# Tuning a nanobody against a bacterial thioesterase domain

The starting design is a 117-residue nanobody that sits across the β-strands of its target, a bacterial thioesterase domain-containing protein. Every structure and binding outcome here is computed; nothing has been measured.

Target sequence: MARDDGRPAHEMFDRDQASRTLGIALVSAGAGAAVARMRVTADMVNGHGMTHGGYVFLLADTAFALACNAAGPVTVAAGADITFLRPSTEGDELVATAAERASSGRSGVYDVTVTRDGDVIAEFRGRSRVISPGRPA

Starting nanobody: QVQLQESGGGLVQPGGSLRLSCAASGSVSSFNMLGWYRQAPGKQRELVAAIFRRGNKLYADSVKGRFTISRDNAKNTVYLQMNSLKPEDTAVYYCTALSRERRKYYWGQGTQVTVSS

Co-folded model of the target and the binder:
């Protein structure tokens, strides 16, 4: 009955004004995994022409949210960290790949890798918490 | 030093099936993600399917229900079974692998799939 077609993630993403404003696109989502992408625009760069880390974080956070909400239960971030490895610049296409690493009860841990042209530019780890289970198990 | 080698592409009629294989020179179980992207002429590469270390899978909406990704760790091989092929599936298909340890996506050379009468 419950199908892993990513519909809950699509419905959440359709209401995501922050992602729409930044041009973040959902590529695919299913239970425990998601891919999202974003092109770096002129509005996202600092005075050195490099992407502000906050935009990279938001892309990764969006992929994280899609991965943990794709199964249906409403799930929020309980914490996250990011390591920036390489800069990006206007015009770059950034891809965030999120996957569940572990879960226990209502809590989950997800890794998100952000790449540009196949090179990793950031690593993100999110901690999730289910706040509405949706349906009884 | 990771090398990925695709095989199994070719010409097939609409409605037909193909199975792509990708042999890796390293252990496929060491990658965080293995997958397939495709690129049609004049288009950007797009995700087709991915399989993650924990076994969960993703598919592009356009291939859900028709394509299946799988892996065989003993043979260091990932597969893409493509059924009910459509002309819109015509593209070069690339095997890819993500290593967080090595901080890199690896790509194969690509294999052509052509779906035409």
């Amino acid at each position: 009955m419950a199908r892993d077609d990513g519909r809950p993630a699509h419905e959440m993403f359709d209401r995501d004004q922050a992602s729409r404003t930044l041009g973040i696109a959902l590529v695919s989502a299913g239970a425990g995994a998601a891919v999202a992408r974003m092109r770096v625009t002129a509005d996202m760069v600092n005075g050195h022409g490099m992407t502000h880390g906050g935009y990279v974080f938001l892309l990764a956070d969006t992929a994280f949210a899609l991965a943990c909400n794709a199964a249906g239960p409403v799930t929020v971030a309980a914490g996250a960290d990011i390591t920036f490895l390489r800069p990006s610049t206007e015009g770059d296409e950034l891809v965030a790949t999120a996957a569940e690493r572990a879960s226990s009860g209502r809590s989950g841990v997800y890794d998100v890798t952000v790449t540009r042209d196949g090179d990793v530019i950031a690593e993100f780890r999110g901690r999730s918490r289910v706040i509405s289970p949706g349906r009884p198990a | 030093q990771v090398q990925l080698q695709e095989s199994g592409g070719g010409l097939v009629q609409p409605g037909g099936s193909l199975r792509l294989s990708c042999a890796a020179s390293g252990s496929v179980s060491s990658f965080n993600m293995l997958g397939w992207y495709r690129q049609a002429p004049g288009k950007q590469r797009e995700l087709v399917a991915a399989i993650f270390r924990r076994g969960n899978k993703l598919y592009a909406d356009s291939v859900k229900g028709r394509f299946t990704i799988s892996r065989d760790n003993a043979k260091n091989t990932v597969y893409l079974q493509m059924n009910s092929l459509k002309p819109e599936d015509t593209a070069v298909y690339y095997c890819t692998a993500l290593s967080r340890e090595r901080r890199k996506y690896y790509w194969g050379q690509g294999t052509q799939v052509t779906v035409s009468s």

Two binding loops, CDR2 and CDR3, provide most of the interface. In CDR2, Phe52 rests against target Ala33, Thr97 and Ala99, while Leu58 covers small target residues between Ser28 and Ala34. In CDR3, Arg100 forms salt bridges with target Asp111 and Glu123, and Tyr105 hydrogen-bonds to target Thr97.

All mutations are in the nanobody. Each round builds on the current lead, the best design so far, and is judged against it.

## Round 1: p.Phe52Trp and p.Lys104Gly

Due to p.Phe52Trp and p.Lys104Gly, the predicted interaction is severely undermined. The variant has no reliable placement on the target. Tryptophan may be too large for the spot Phe52 fills beside target Ala33, Thr97 and Ala99. Lys104 only grazes the target, but glycine there could loosen CDR3, so either mutation may be responsible.

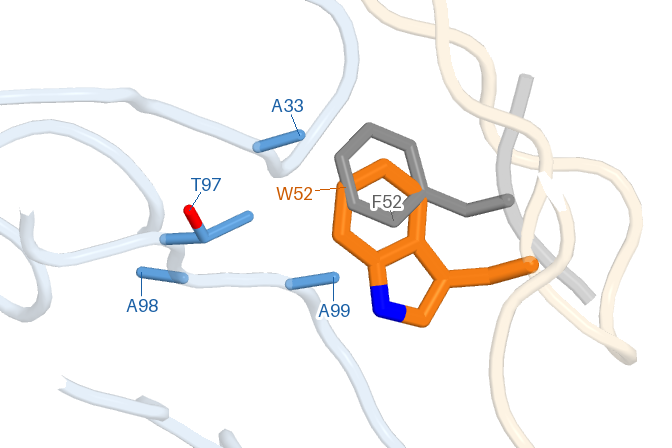
Close-up of p.Phe52Trp, with the old side chain in gray, the new one in orange, and target Ala33, Thr97, Ala98 and Ala99 in blue. Here and below, any dashes link polar atoms that lie close in one sampled model; a bond that most other predictions lack is treated as absent in the text.

## Round 2: p.Phe52Ile and p.Leu58Phe

Given p.Phe52Ile and p.Leu58Phe, the variant is expected to fall far short of the current lead in binding. Both original side chains touch target Ala33 and its neighbors. Trading a ring for a branched chain at one position, and the reverse at the other, plausibly spoils that fit, and no convincing complex emerges.

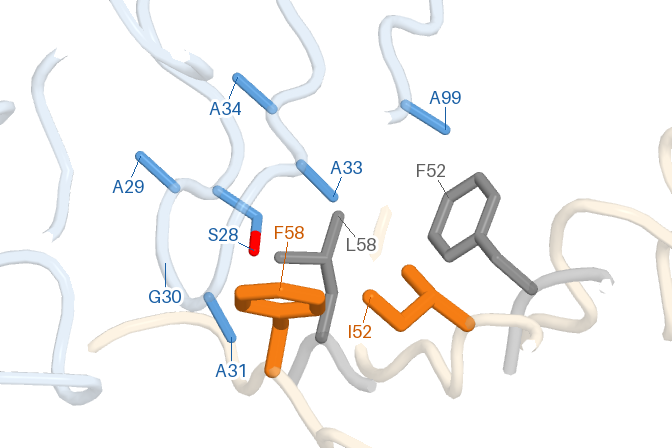
The mutations p.Phe52Ile and p.Leu58Phe near target Ser28, Ala29, Ala33, Ala34 and Ala99.

## Round 3: p.Phe52Tyr

The p.Phe52Tyr variant is one to drop, with far worse predicted binding. One added hydroxyl is enough to leave the binding mode uncertain. The largely nonpolar patch around target Ala33 and Ala99 may offer it neither room nor a good hydrogen-bond partner.

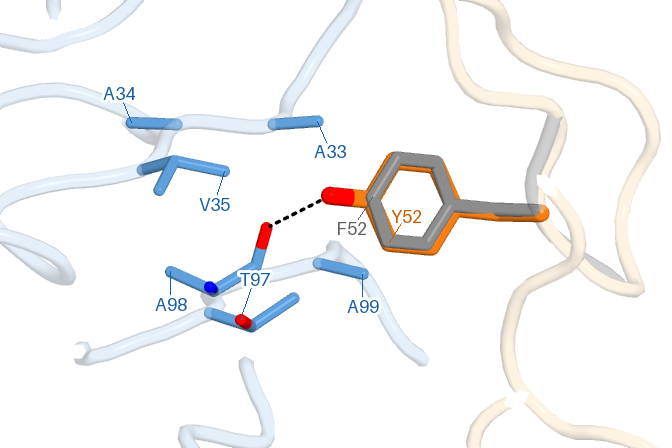
The p.Phe52Tyr site with target Ala33, Val35, Thr97 and Ala99.

## Round 4: p.Phe52Tyr and p.Arg103Gln

What p.Phe52Tyr and p.Arg103Gln do, basically, is sharply reduce predicted binding. Arg103 lies against target Leu85 and Val120, but what glutamine does there is unclear because the variant cannot be placed reliably. The tyrosine could account for the whole loss, and glutamine does not rescue it.

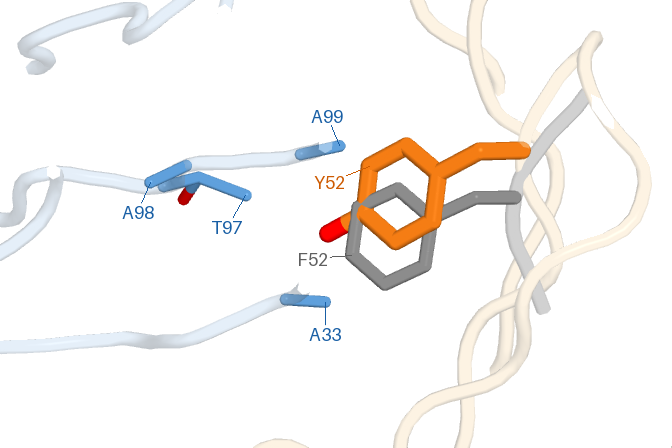
A view of p.Phe52Tyr beside target Ala33, Thr97, Ala98 and Ala99.

## Round 5: p.Arg100Trp

Due to p.Arg100Trp, the modelled interaction is greatly weakened. Tryptophan still touches target Asp111, but the salt bridges to Asp111 and Glu123 disappear, along with hydrogen bonds to target Thr113 and the Val112 backbone. A neutral ring seems a poor partner for this acidic patch. The starting design remains the current lead.

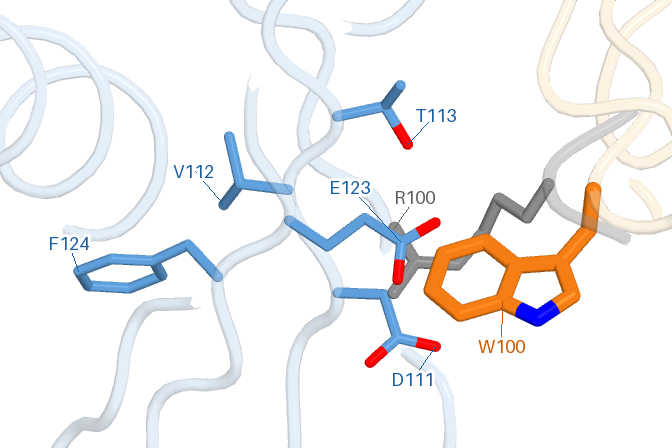
The p.Arg100Trp site among target Asp111, Val112, Thr113, Glu123 and Phe124.

## Round 6: p.Asn56Thr and p.Leu98Ser

Given p.Asn56Thr and p.Leu98Ser, the variant is expected to surpass the current lead in binding, and both mutations carry forward. Asn56 hydrogen-bonds to the backbone of target Gly32. Thr56 bonds to the Ala31 backbone instead and also nestles against target Gly30 and Ala33, a role suited to a side chain with both a hydroxyl and a methyl.

Ser98 gives up leucine's contact with target Thr113, which the nanobody's Tyr105 now touches, and its Trp107 meets target Gly118. There are apparent costs: nanobody Lys64 and Arg100 lose hydrogen bonds, and Arg100 now lies near the positive target Arg125. Neither mutation can be credited alone.

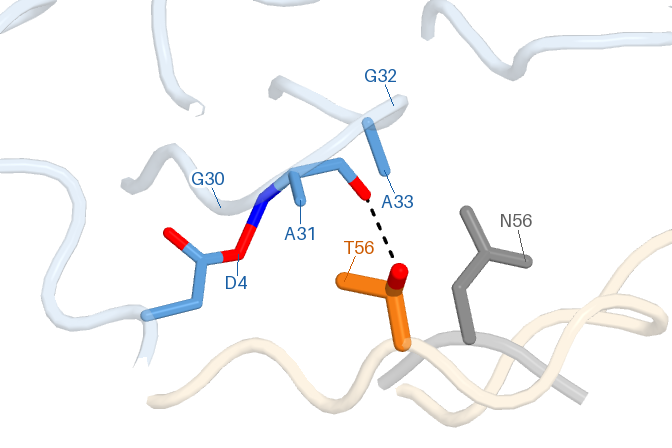
Close-up of p.Asn56Thr with target Gly30, Ala31, Gly32 and Ala33.

## Round 7: p.Arg103His

The p.Arg103His variant is a keeper, predicted to bind better. In the current lead, Arg103 leans on target Leu85 and Glu123. Histidine keeps those contacts and adds a hydrogen bond to Glu123, perhaps because its compact ring positions a donor better than the long, flexible arginine. His103 carries forward.

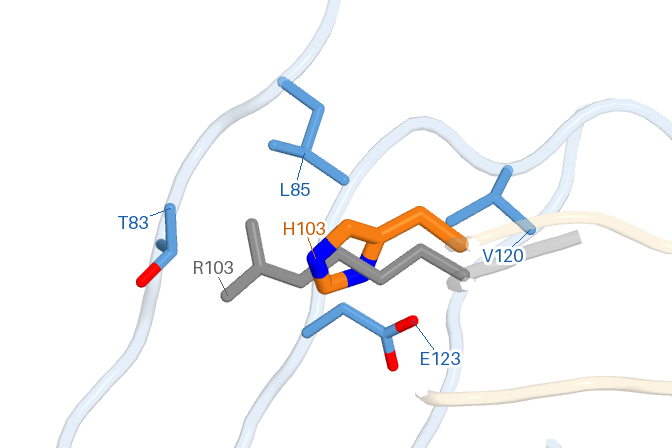
The p.Arg103His site with target Thr83, Leu85, Val120 and Glu123.

## Round 8: p.Leu58Tyr and p.Arg100Lys

What p.Leu58Tyr and p.Arg100Lys do is cut predicted binding drastically, leaving no dependable bound arrangement. Tyrosine may crowd the target alanines under Leu58. Lysine keeps the charge but lacks arginine's broad, forked tip, which may be needed to span target Asp111 and Glu123. This round cannot separate the two effects.

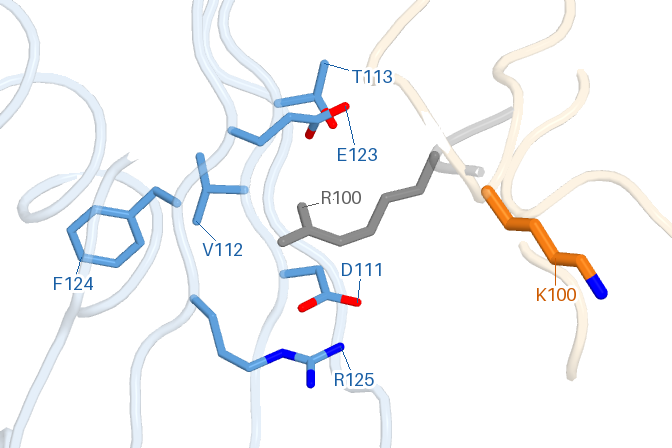
The p.Arg100Lys mutation, overlaid on the earlier design's pose, near target Asp111, Glu123 and Arg125.

## Round 9: p.Tyr59Leu and p.Tyr105Val

With p.Tyr59Leu and p.Tyr105Val, predicted binding is essentially undisturbed, and neither is kept. Nanobody position 59 hydrogen-bonds to target Ser28 through its backbone, which leucine also does. Val105 loses tyrosine's hydrogen bond to target Thr97 and its close fit against Thr113, Thr115 and Val120. The contacts do not explain why that costs so little.

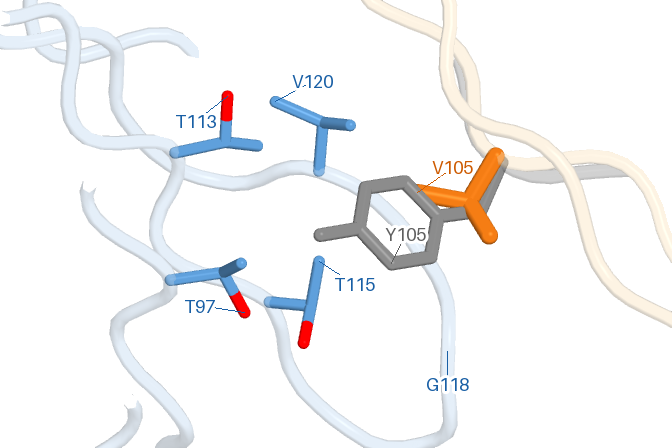
Close-up of p.Tyr105Val with target Thr97, Thr113, Thr115, Gly118 and Val120.

## Round 10: p.Asn32Asp

Given p.Asn32Asp, the variant is expected to bind better than the current lead, and it takes over. Asn32, in CDR1, has no consistent contact with the target, while Asp32 just brushes target Arg101. Opposite charges attract without tight packing, which may explain the gain, though so light a contact is thin evidence.

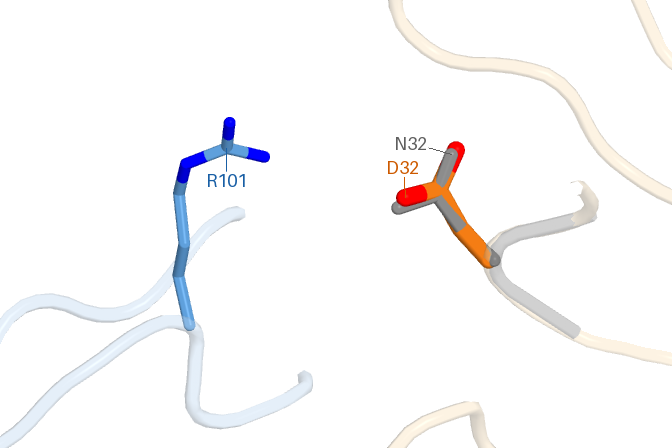
The p.Asn32Asp site and target Arg101.

## Round 11: p.Tyr105Lys

The p.Tyr105Lys variant is set aside, as it is predicted to bind worse. Lysine only skims the surface that tyrosine covers, and the hydrogen bond to target Thr97 goes. Nanobody Arg54 also loses its packing against target Arg101. Since valine gives up similar contacts in round 9 with no net penalty, lysine's charge may be the problem, although valine's partner mutation clouds the comparison.

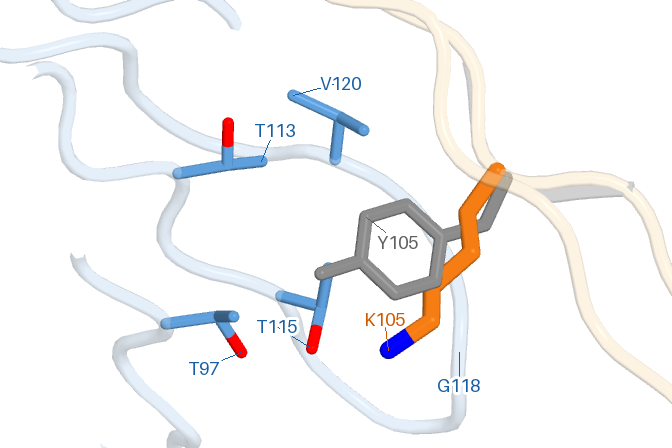
A view of p.Tyr105Lys with target Thr97, Thr113, Thr115, Gly118 and Val120.

## Round 12: p.Leu58Phe

What p.Leu58Phe does, basically, is reduce predicted binding by a wide margin. Leucine fits against target Ser28, Ala29, Ala33 and Ala34, whereas the variant finds no well-defined position. Such small residues let the nanobody approach closely, probably leaving little space for a rigid ring.

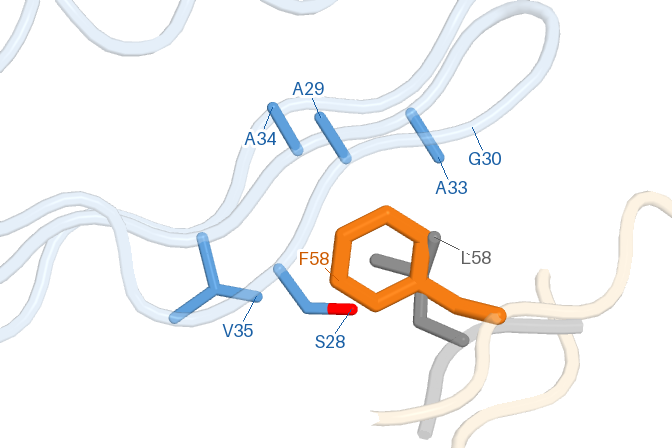
The p.Leu58Phe site with target Ser28, Ala29, Gly30, Ala33 and Ala34.

## Round 13: p.Arg53Lys and p.Glu101Ser

With p.Arg53Lys and p.Glu101Ser, the computed interaction is about the same, so the current lead stays. Neither nanobody position holds a lasting contact with the target before or after, which fits the neutral result.

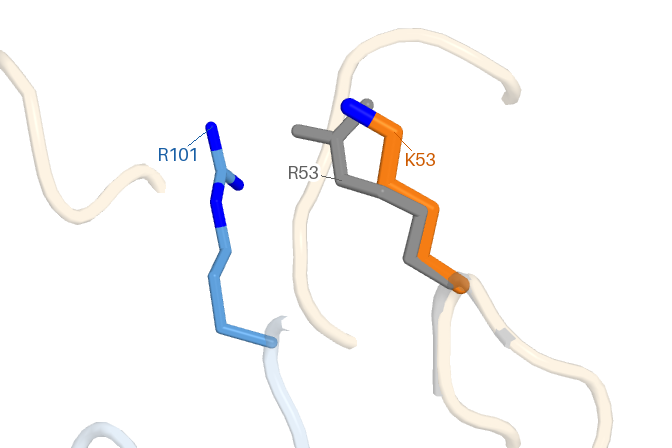
Close-up of p.Arg53Lys and target Arg101.

## Round 14: p.Leu58Gly

Given p.Leu58Gly, the variant is expected to bind far more weakly than the current lead. Glycine removes the side chain covering target Ser28, Ala29, Ala33 and Ala34, and no trustworthy complex results. Together with the aromatic replacements, this suggests that the space must be filled, but not overfilled.

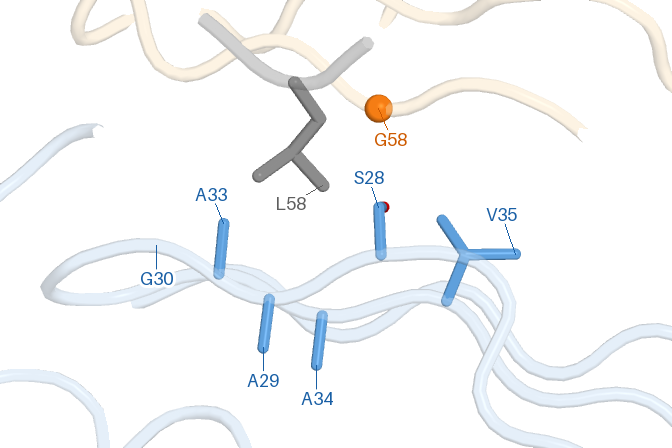
The p.Leu58Gly site with target Ser28, Ala29, Gly30, Ala33 and Ala34.

## Round 15: p.Ser98Leu and p.His103Arg

The variant with p.Ser98Leu and p.His103Arg, restoring two starting residues, is a drop, with far worse predicted binding. Arg103 keeps target Leu85 but loses histidine's hold on Glu123. Leu98 and Arg100 regain contact with target Thr113, while nanobody Tyr105 slips off target Thr113 and Val120, and nanobody Trp107 loses its hydrogen bond to the Gly118 backbone. Leucine may compete with Tyr105 for space, but round 7 suggests that arginine explains at least part of the loss.

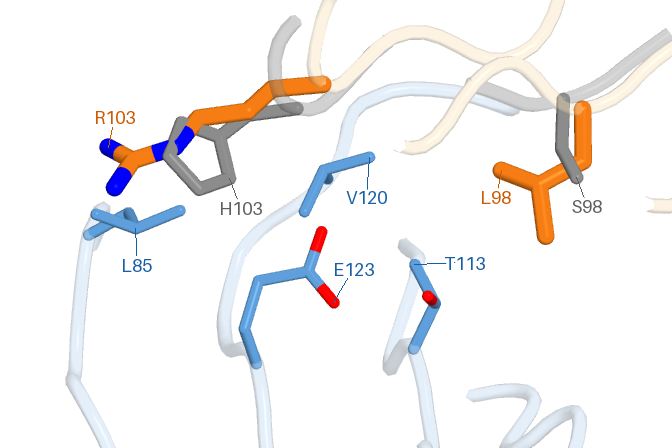
The mutations p.Ser98Leu and p.His103Arg with target Leu85, Thr113, Val120 and Glu123.

## The final design

The best design is the round 10 lead, carrying p.Asn32Asp, p.Asn56Thr, p.Leu98Ser and p.Arg103His. It is predicted to bind far better than the start, with a confidently modelled interface.

Final nanobody: QVQLQESGGGLVQPGGSLRLSCAASGSVSSFDMLGWYRQAPGKQRELVAAIFRRGTKLYADSVKGRFTISRDNAKNTVYLQMNSLKPEDTAVYYCTASSRERHKYYWGQGTQVTVSS

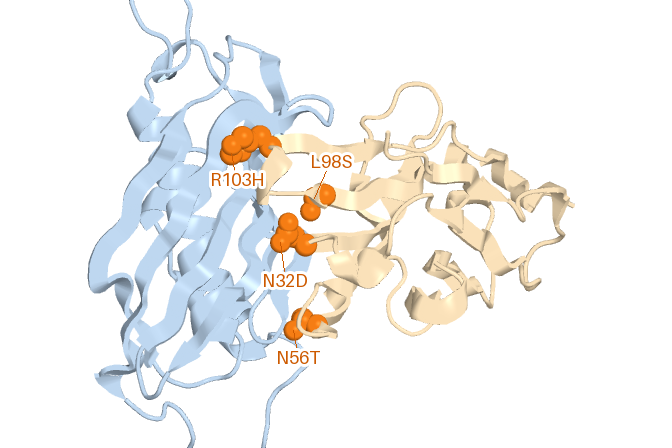
The whole final complex, with the target in pale blue, the nanobody in pale orange and the mutated side chains as orange spheres.

## What this target wants

On the target's alanine-rich patch, the predictions favor closely sized hydrophobic side chains: phenylalanine at nanobody position 52 and leucine at 58. At target Asp111 and Glu123, they favor arginine at 100 for salt bridges, with histidine at 103 hydrogen-bonding to Glu123.

Around these anchors, they favor aspartate at 32, near target Arg101, and the small polar pair Thr56 and Ser98, which were introduced together. Nanobody Tyr105 covers the target's threonines, though it may be replaceable. Nanobody positions 53, 59 and 101 appear tolerant of the changes tried.

The predictions argue against an added hydroxyl at 52, an aromatic ring or glycine at 58, a bulky neutral ring at 100, and lysine at 105.